# Designing a minibinder for the copper chaperone PCu(A)C

The target is the copper chaperone PCu(A)C from Oceanococcus atlanticus.

Target sequence: MKPLLATLFVVWLSACGAPEPATPMTQAEAVSIEEAWIRETPPGAKVSAGYMRLVNAADAPARLIGATLAEAARAEIHTMFMQDGMMRMRQLENGLEIPARGQAALKVGGDHLMLMGLNTALTSGAQLSLQLQFADGSSTNISVPVKPAMGAADSHAHH

Starting binder sequence: MEYVKVPFILDGRYYEIFVPKNVKELAAPQYKEGGKYYLKLTVKRKGSKDSITFILREKNAASPEEIMAVMEIILFHIYENR

A model of the two together, with the target as the first chain:
């Protein structure tokens, strides 16, 4: 019994204890997407936006650099900010960093995924397939609900 | 030329705002305390001292979140037409 336990333990240590080079987890695998939604549009609107929380489980930072969906000609990551009493918007050309073991947000009034060249109205209740693209070349697809501009936040001020 | 129509839905209601196509900036929203809520938007053309102020007064549309949602929609259209 003791020699067999020691032999089995050594065999398992030899088979399992030799470190295999870990395949690095891709950024798409490391980042989980939470509370994603896309803003509804009336007929004729050409732009909309996507919002989400991005949570990075890896010990290294991730960076969201782009997105695609069938309903838009292009998507860009933008920021909205105030300068000299004026609200402005610009593209985050280097994407959105998600800190190691941390999170980042695309949210109303801040950083957001701007959806441009819409080919159809985005109707509340629809589910759209959104591909997210990361700096390491990895990507992931998520199913994202279309919601009214206030639907994702559910105002708690209204009781 | 001159204006882009910005259609949007807010609190189940349909709105249209007309924004000059050459506008590059939008002033921060203001609202007045004292039992009235309104969205005040000032749109300024790049390189001009002239501005156009929009007032959208809705009792239920004056929350900070609603104001920001309207600001964002308008800025999307300004950005798209730059």
């Amino acid at each position: 019994m003791k020699p067999l336990l020691a032999t089995l333990f050594v065999v398992w240590l030899s088979a399992c204890g030799a470190p295999e080079p870990a395949t690095p987890m891709t950024q798409a695998e490391a980042v989980s997407i939470e509370e994603a939604w896309i803003r509804e549009t009336p007929p004729g609107a050409k732009v909309s936006a996507g919002y989400m929380r991005l949570v990075n489980a890896a010990d290294a930072p991730a960076r969201l650099i782009g997105a695609t969906l069938a309903e838009a000609a292009r998507a860009e990551i933008h920021t909205m900010f105030m300068q000299d009493g004026m609200m402005r918007m610009r593209q985050l050309e280097n994407g959105l960093e998600i800190p190691a073991r941390g999170q980042a947000a695309l949210k109303v009034g801040g950083d957001h995924l701007m959806l441009m060249g819409l080919n159809t109205a985005l109707t509340s209740g629809a589910q759209l397939s959104l591909q997210l693209q990361f700096a390491d070349g990895s990507s992931t697809n998520i199913s994202v609900p279309v919601k009214p501009a206030m639907g994702a936040a559910d105002s708690h001020a209204h009781h | 030329m001159e204006y882009v129509k910005v259609p949007f839905i807010l609190d189940g209601r349909y709105y249209e705002i007309f924004v000059p196509k050459n506008v590059k900036e939008l002033a921060a929203p203001q609202y007045k305390e004292g039992g009235k809520y309104y969205l005040k938007l000032t749109v300024k053309r790049k390189g001009s001292k002239d501005s156009i102020t929009f007032i959208l007064r809705e009792k239920n549309a004056a929350s900070p979140e609603e104001i920001m949602a309207v600001m964002e929609i308008i800025l999307f259209h300004i950005y798209e037409n730059r």

All structures and binding effects described here are computed, and none has been measured.

## The binder's strands and helix

What happens to the starting design, our first baseline, with Ile9Leu + Leu26Phe + Met68Val? On the binder's strands, Ile9 rests against target Glu40 and Pro42, and Leu26 makes a backbone hydrogen bond with target Met87. Met68, in the helix, touches target Met80 and Gly109.

Prediction: The variant ranks worse and has no reliable placement on the target. The shorter valine may not reach as far as methionine, but any of the three mutations could be responsible.

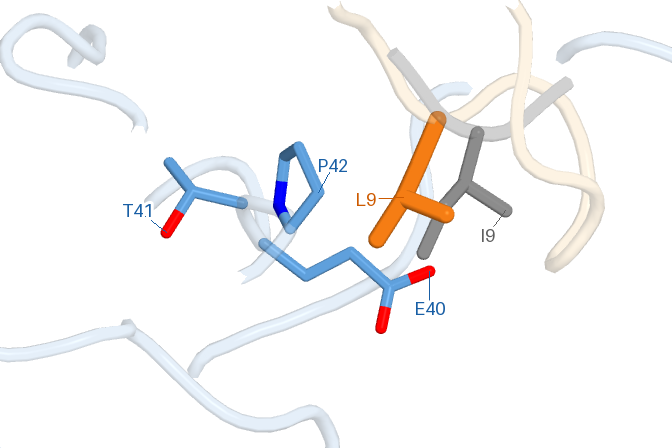
Ile9Leu near target Glu40, Thr41 and Pro42, with the old side chain in gray, the new one in orange and target residues in blue. In every panel, a dashed line is a polar contact in that particular model; the discussion ignores those that don't recur across predictions.

How about Ala28Met + Glu72Ala + Phe76Tyr? Ala28, on the third strand, touches target Met82 and bonds to Gly85 through the backbone. In the helix, Glu72 forms a salt bridge with target Arg39 and hydrogen bonds with Tyr51 and the Gly109 backbone. Phe76 sits among target Val47, Ala49, Met89, His112 and Met114.

Prediction: The calculation strongly disfavors this variant and leaves its position uncertain. Alanine cannot make the glutamate's polar bonds, and tyrosine brings a hydroxyl to a largely nonpolar site. Either may be costly, as may the added bulk at position 28.

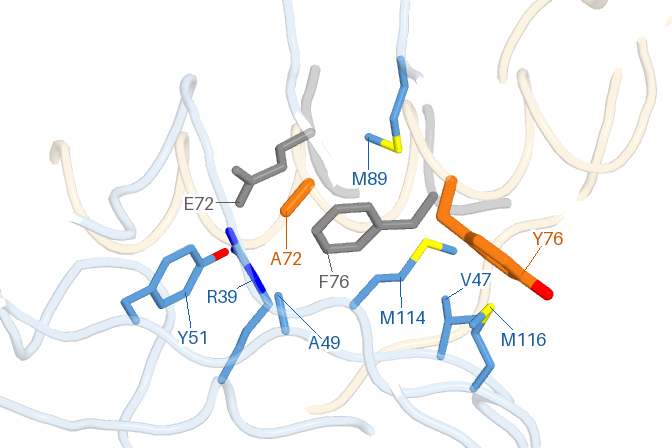
Glu72Ala and Phe76Tyr, overlaid on the earlier pose, near target Arg39, Val47, Tyr51 and Met114.

Does Leu75Ile, a swap between isomers, matter? This helix leucine lies against target Met80, Met87 and Met89.

Prediction: The variant is expected to be a weaker binder, with no dependable pose. Isoleucine branches next to the backbone, which probably suits both the helix and the methionine cluster less well.

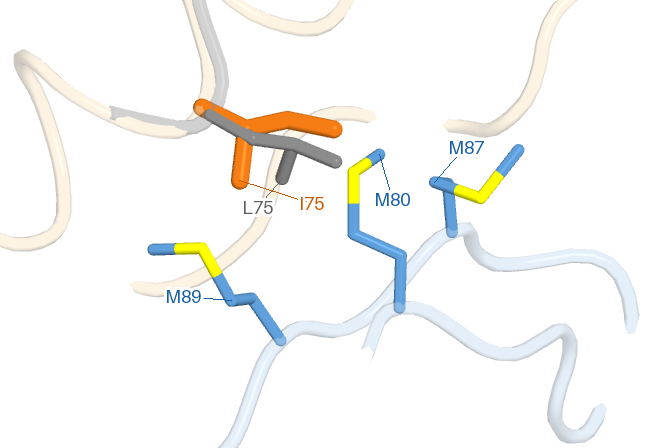
Leu75Ile with target Met80, Met87 and Met89.

What does Ala28Ile do alone? The binder's alanine sits beside target Met82 and Gly85.

Prediction: It ranks far worse, and no clear binding arrangement emerges. A bulky side chain may crowd the place where the two backbones meet.

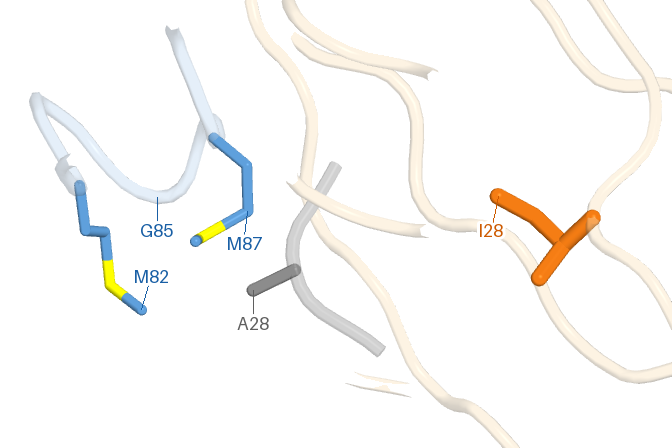
Ala28Ile, overlaid on the earlier pose, with target Met82, Gly85 and Met87.

And Phe8Met? This residue of the binder's first strand only grazes target Pro42.

Prediction: The modelled interface improves, and this variant becomes the baseline. Met8 also just brushes Pro42, but the binder shifts: its Tyr79 gains contact with target Met116, while its Ala28 leaves target Met82. The benefit seems indirect, perhaps because a flexible side chain lets the binder settle differently.

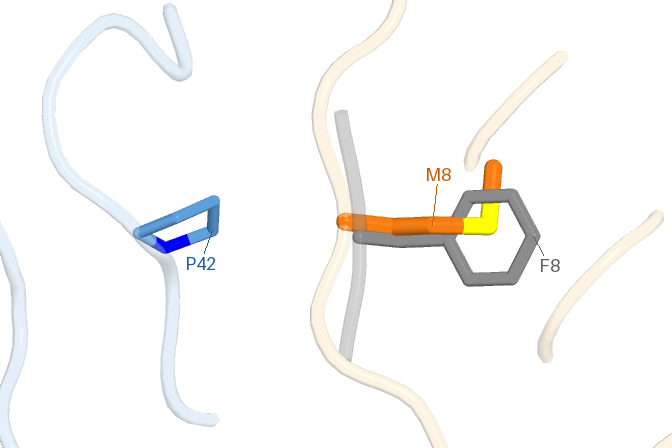
Phe8Met beside target Pro42.

## The binder's acidic side chains

With Met8 in place, what follows from Asp11Glu + Tyr38Ile + Glu72Asp? Asp11, in a loop, touches target Ala152, and Tyr38, on the fourth strand, has no lasting target contact. Glu72 hydrogen bonds to target Tyr51 and the Gly109 backbone.

Prediction: A much weaker binder is expected, and its placement is unresolved. Aspartate keeps the charge at position 72 but may be too short to reach those partners, though the other mutations could contribute.

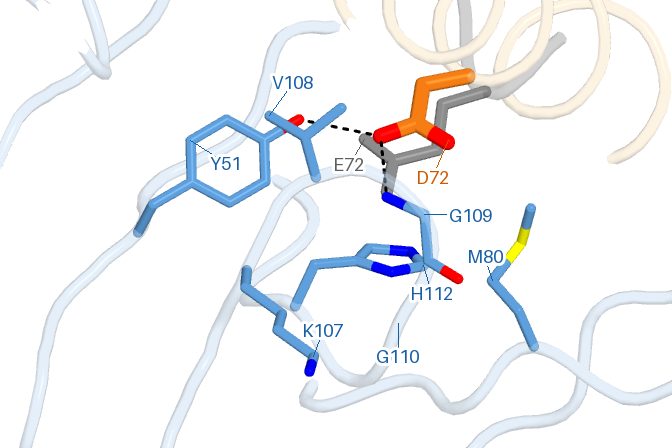
Glu72Asp among target Tyr51, Met80, Gly109 and His112.

What about Glu25Lys + Lys59Val + Tyr79Gln? Of the two loop residues, Glu25 touches target Met86 and forms a salt bridge with Arg88, while Lys59 has no regular partner on the target. In the helix, Tyr79 hydrogen bonds to target Glu76 and lies against His78, Met89, Met114 and Met116.

Prediction: The variant ranks far worse, without a trustworthy pose. Lysine would set a positive charge beside Arg88, and glutamine lacks tyrosine's broad ring. Both are plausible causes, and this variant cannot separate them.

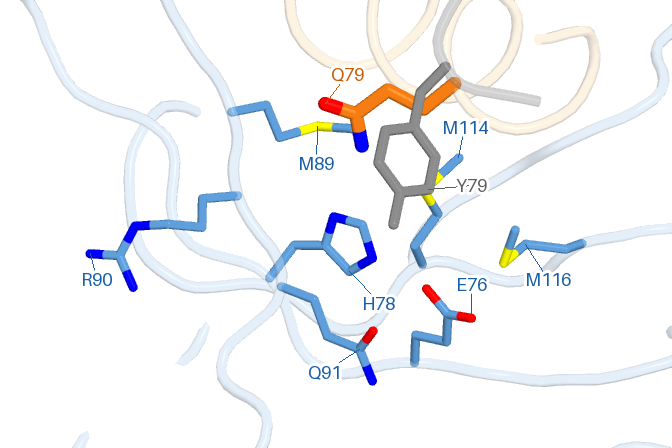
Tyr79Gln, overlaid on the earlier pose, with target Glu76, His78, Met89, Met114 and Met116.

What if Glu25Val is the only mutation? Again, the binder's glutamate lies against target Met86 and pairs with Arg88.

Prediction: This is heavily disfavored by the calculation, which cannot place the binder with confidence. Valine has neither the charge nor the length of glutamate, and both may matter here.

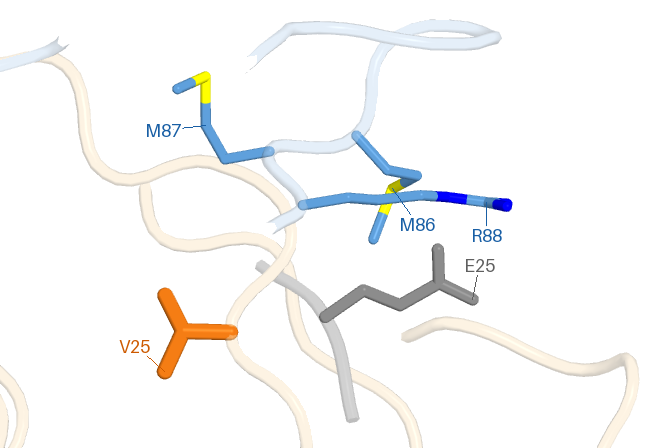
Glu25Val, overlaid on the earlier pose, with target Met86, Met87 and Arg88.

How does the more hydrophobic Asp11Leu + Leu26Phe + Ala28Leu fare? Asp11 touches target Ala152, Leu26 bonds to the backbone of target Met87, and Ala28 now has no persistent target contact.

Prediction: It ranks far below the baseline, and its binding mode is unclear. Every enlargement tried at position 28 accompanies a large decline, which hints at limited room, but leucine there is not tested alone.

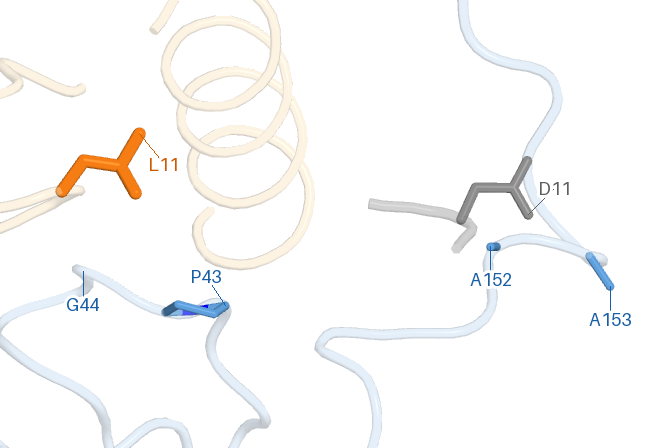
Asp11Leu, overlaid on the earlier pose, near target Pro43, Gly44, Ala152 and Ala153.

## The helix and the loop before it

What does Ala61Ile do? This alanine, in the loop leading to the binder's helix, makes no steady contact with the target.

Prediction: The modelled interface deteriorates sharply. Ile61 also stays clear of the target, but the binder moves, parting its Ile9 from target Glu40 and its Glu80 from target Met116. Local contacts do not explain this; the larger residue may disturb the binder's own packing.

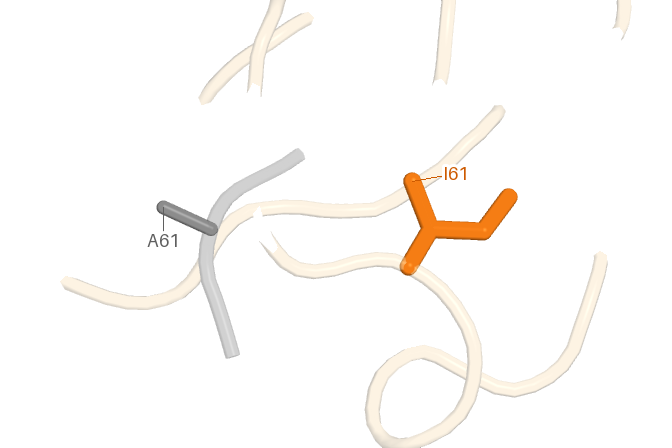
Ala61Ile, with the old binder overlaid on the new pose and no target residue near enough to draw.

What comes of Glu72Asp + Ile73Leu + Tyr79Gln, all in the helix? Glu72 bonds to target Tyr51 and Gly109, Ile73 leans on target Arg39, and Tyr79 covers target His78 and neighboring methionines.

Prediction: Binding is expected to be much weaker, and no convincing pose is found. Asp72 and Gln79 each appear in an earlier disfavored variant, suggesting that reach and ring surface matter, although neither mutation is isolated.

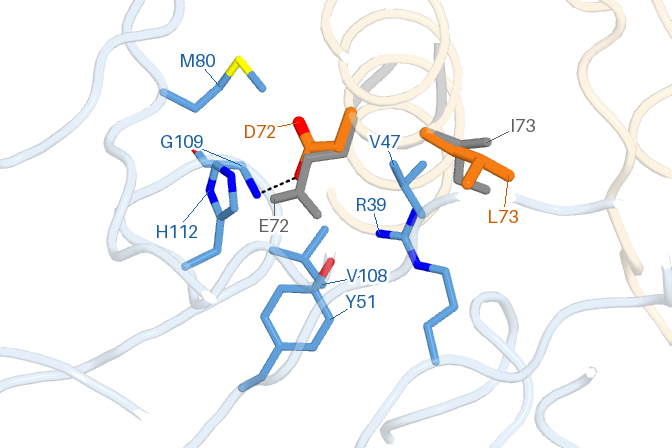
Glu72Asp and Ile73Leu near target Arg39, Val47, Tyr51 and Gly109.

Does His77Gln make a difference? This helix histidine touches target Val47.

Prediction: The variant ranks worse. Gln77 holds no steady target contact, binder Phe76 loses target Ser48, and binder Glu80 loses target Met116. The flat ring probably helps seat this end of the helix.

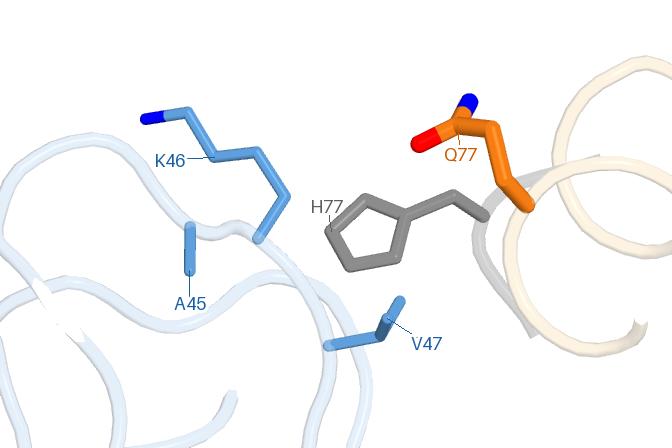
His77Gln with target Ala45, Lys46 and Val47.

And Leu56Phe + Glu66Met + Ile73Val? Leu56, on the fifth strand, has no consistent target contact. In the helix, Glu66 touches target Met150 and Ile73 touches target Arg39.

Prediction: The calculation strongly disfavors the combination and gives no firm placement. Valine offers Arg39 less surface and methionine removes a charge, but the cause remains open.

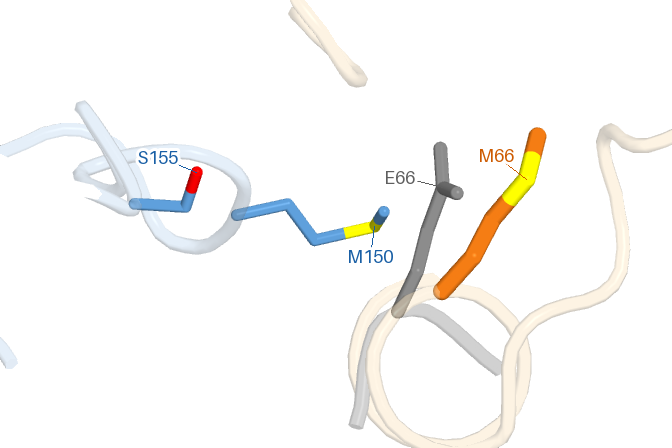
Glu66Met with target Met150 and Ser155.

What happens with Asn60Gln + Tyr79Phe + Glu80Gly? Asn60, in a loop, has no stable target partner. Tyr79 hydrogen bonds to target Glu76, while Glu80 forms a salt bridge with target Arg74 and touches Val47 and Met116.

Prediction: The variant ranks far worse, with its position in doubt. Phenylalanine lacks the hydroxyl, and glycine both removes the charge and tends to loosen helices. These losses may add up.

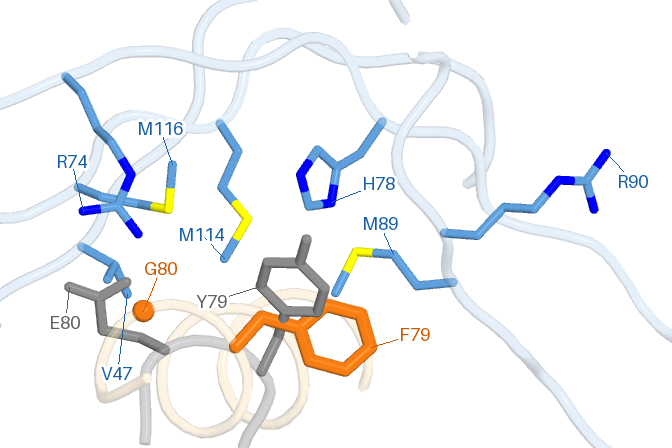
Tyr79Phe and Glu80Gly near target Val47, Arg74, His78 and Met116.

## The target's loops and the strands facing them

What is the effect of Pro7Tyr + Tyr14Trp + Pro29Lys, all on the binder's strands? Pro7 touches target Pro42 and Ala45, Tyr14 touches target Pro42, and Pro29 has no steady target contact.

Prediction: A much stronger binder is expected, and it becomes the baseline, retaining Met8. Tyr7 lies against target Gly44 and Ala45, Trp14 spans Pro42 and Pro43, and Lys29 remains unengaged. As the binder shifts, its Ile9 gains target Thr41, and its Leu56 and Arg57 reach target Met150. Broad aromatic rings plausibly suit this loop of prolines and small residues, and removing the binder's prolines may help its strands. No single mutation can be credited.

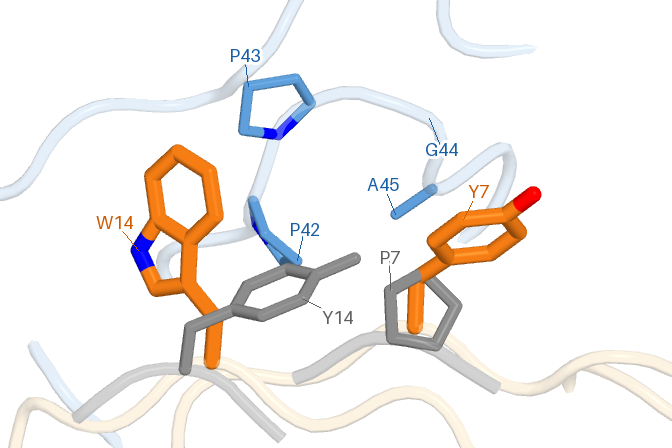
Pro7Tyr and Tyr14Trp with target Pro42, Pro43, Gly44 and Ala45.

How does this baseline respond to Glu25Asp + Leu26Phe + Glu66Leu? Glu25 rests on target Met86 and Arg88, and Leu26 bonds to the backbone of target Met87. Glu66 touches target Met150 and hydrogen bonds to the Gly151 backbone.

Prediction: The modelled interface deteriorates greatly. Asp25 forms a salt bridge with Arg88, but Phe26 loses the backbone bond and Leu66 only skims Met150. Binder Leu10, Leu56 and Arg57 also leave Met150. Binder Tyr7 gains target Pro42 and binder Glu72 pairs with target Arg39, yet these gains apparently cannot offset the losses.

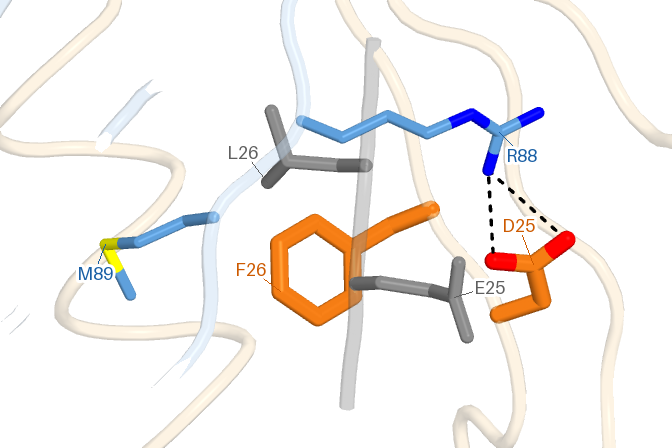
Glu25Asp and Leu26Phe near target Arg88 and Met89, with the old binder overlaid on the new pose.

## The whole interface

The best design carries Pro7Tyr + Phe8Met + Tyr14Trp + Pro29Lys. It ranks far better than the start, and its interface is predicted with confidence.

Final binder sequence: MEYVKVYMILDGRWYEIFVPKNVKELAAKQYKEGGKYYLKLTVKRKGSKDSITFILREKNAASPEEIMAVMEIILFHIYENR

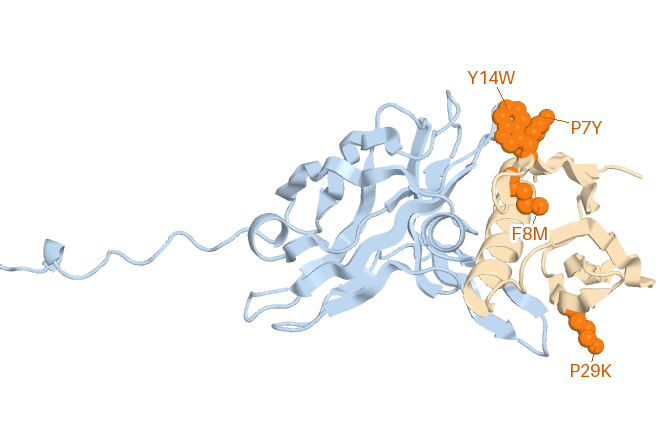
The final complex, with the target in pale blue, the binder in pale orange and the side chains that differ from the start as orange spheres.

What does this target want from a binder? The predictions favor a helix that lays nonpolar side chains on its methionine-rich face: Leu75 against target Met80 and Met87, and Phe76 among target Val47, Met89, His112 and Met114. Around them, they favor His77 on target Val47, Tyr79 bonded to target Glu76, and full-length glutamates, with Glu72 reaching target Tyr51 and Gly109 and Glu80 reaching target Arg74. Of these, only positions 75 and 77 are tested singly.

Beyond the helix, the predictions favor aromatic rings at binder positions 7 and 14 against the target's Pro42 to Ala45 loop, with methionine at position 8. They also favor keeping Glu25 beside target Arg88, the backbone bond from Leu26 to target Met87, and the packing of Glu66 and its neighbors around target Met150.

They disfavor isoleucine at binder position 75, bulk at positions 28 and 61, and variants that shorten or remove the interface glutamates. Phenylalanine at position 26 also appears only in disfavored variants, though always alongside other mutations.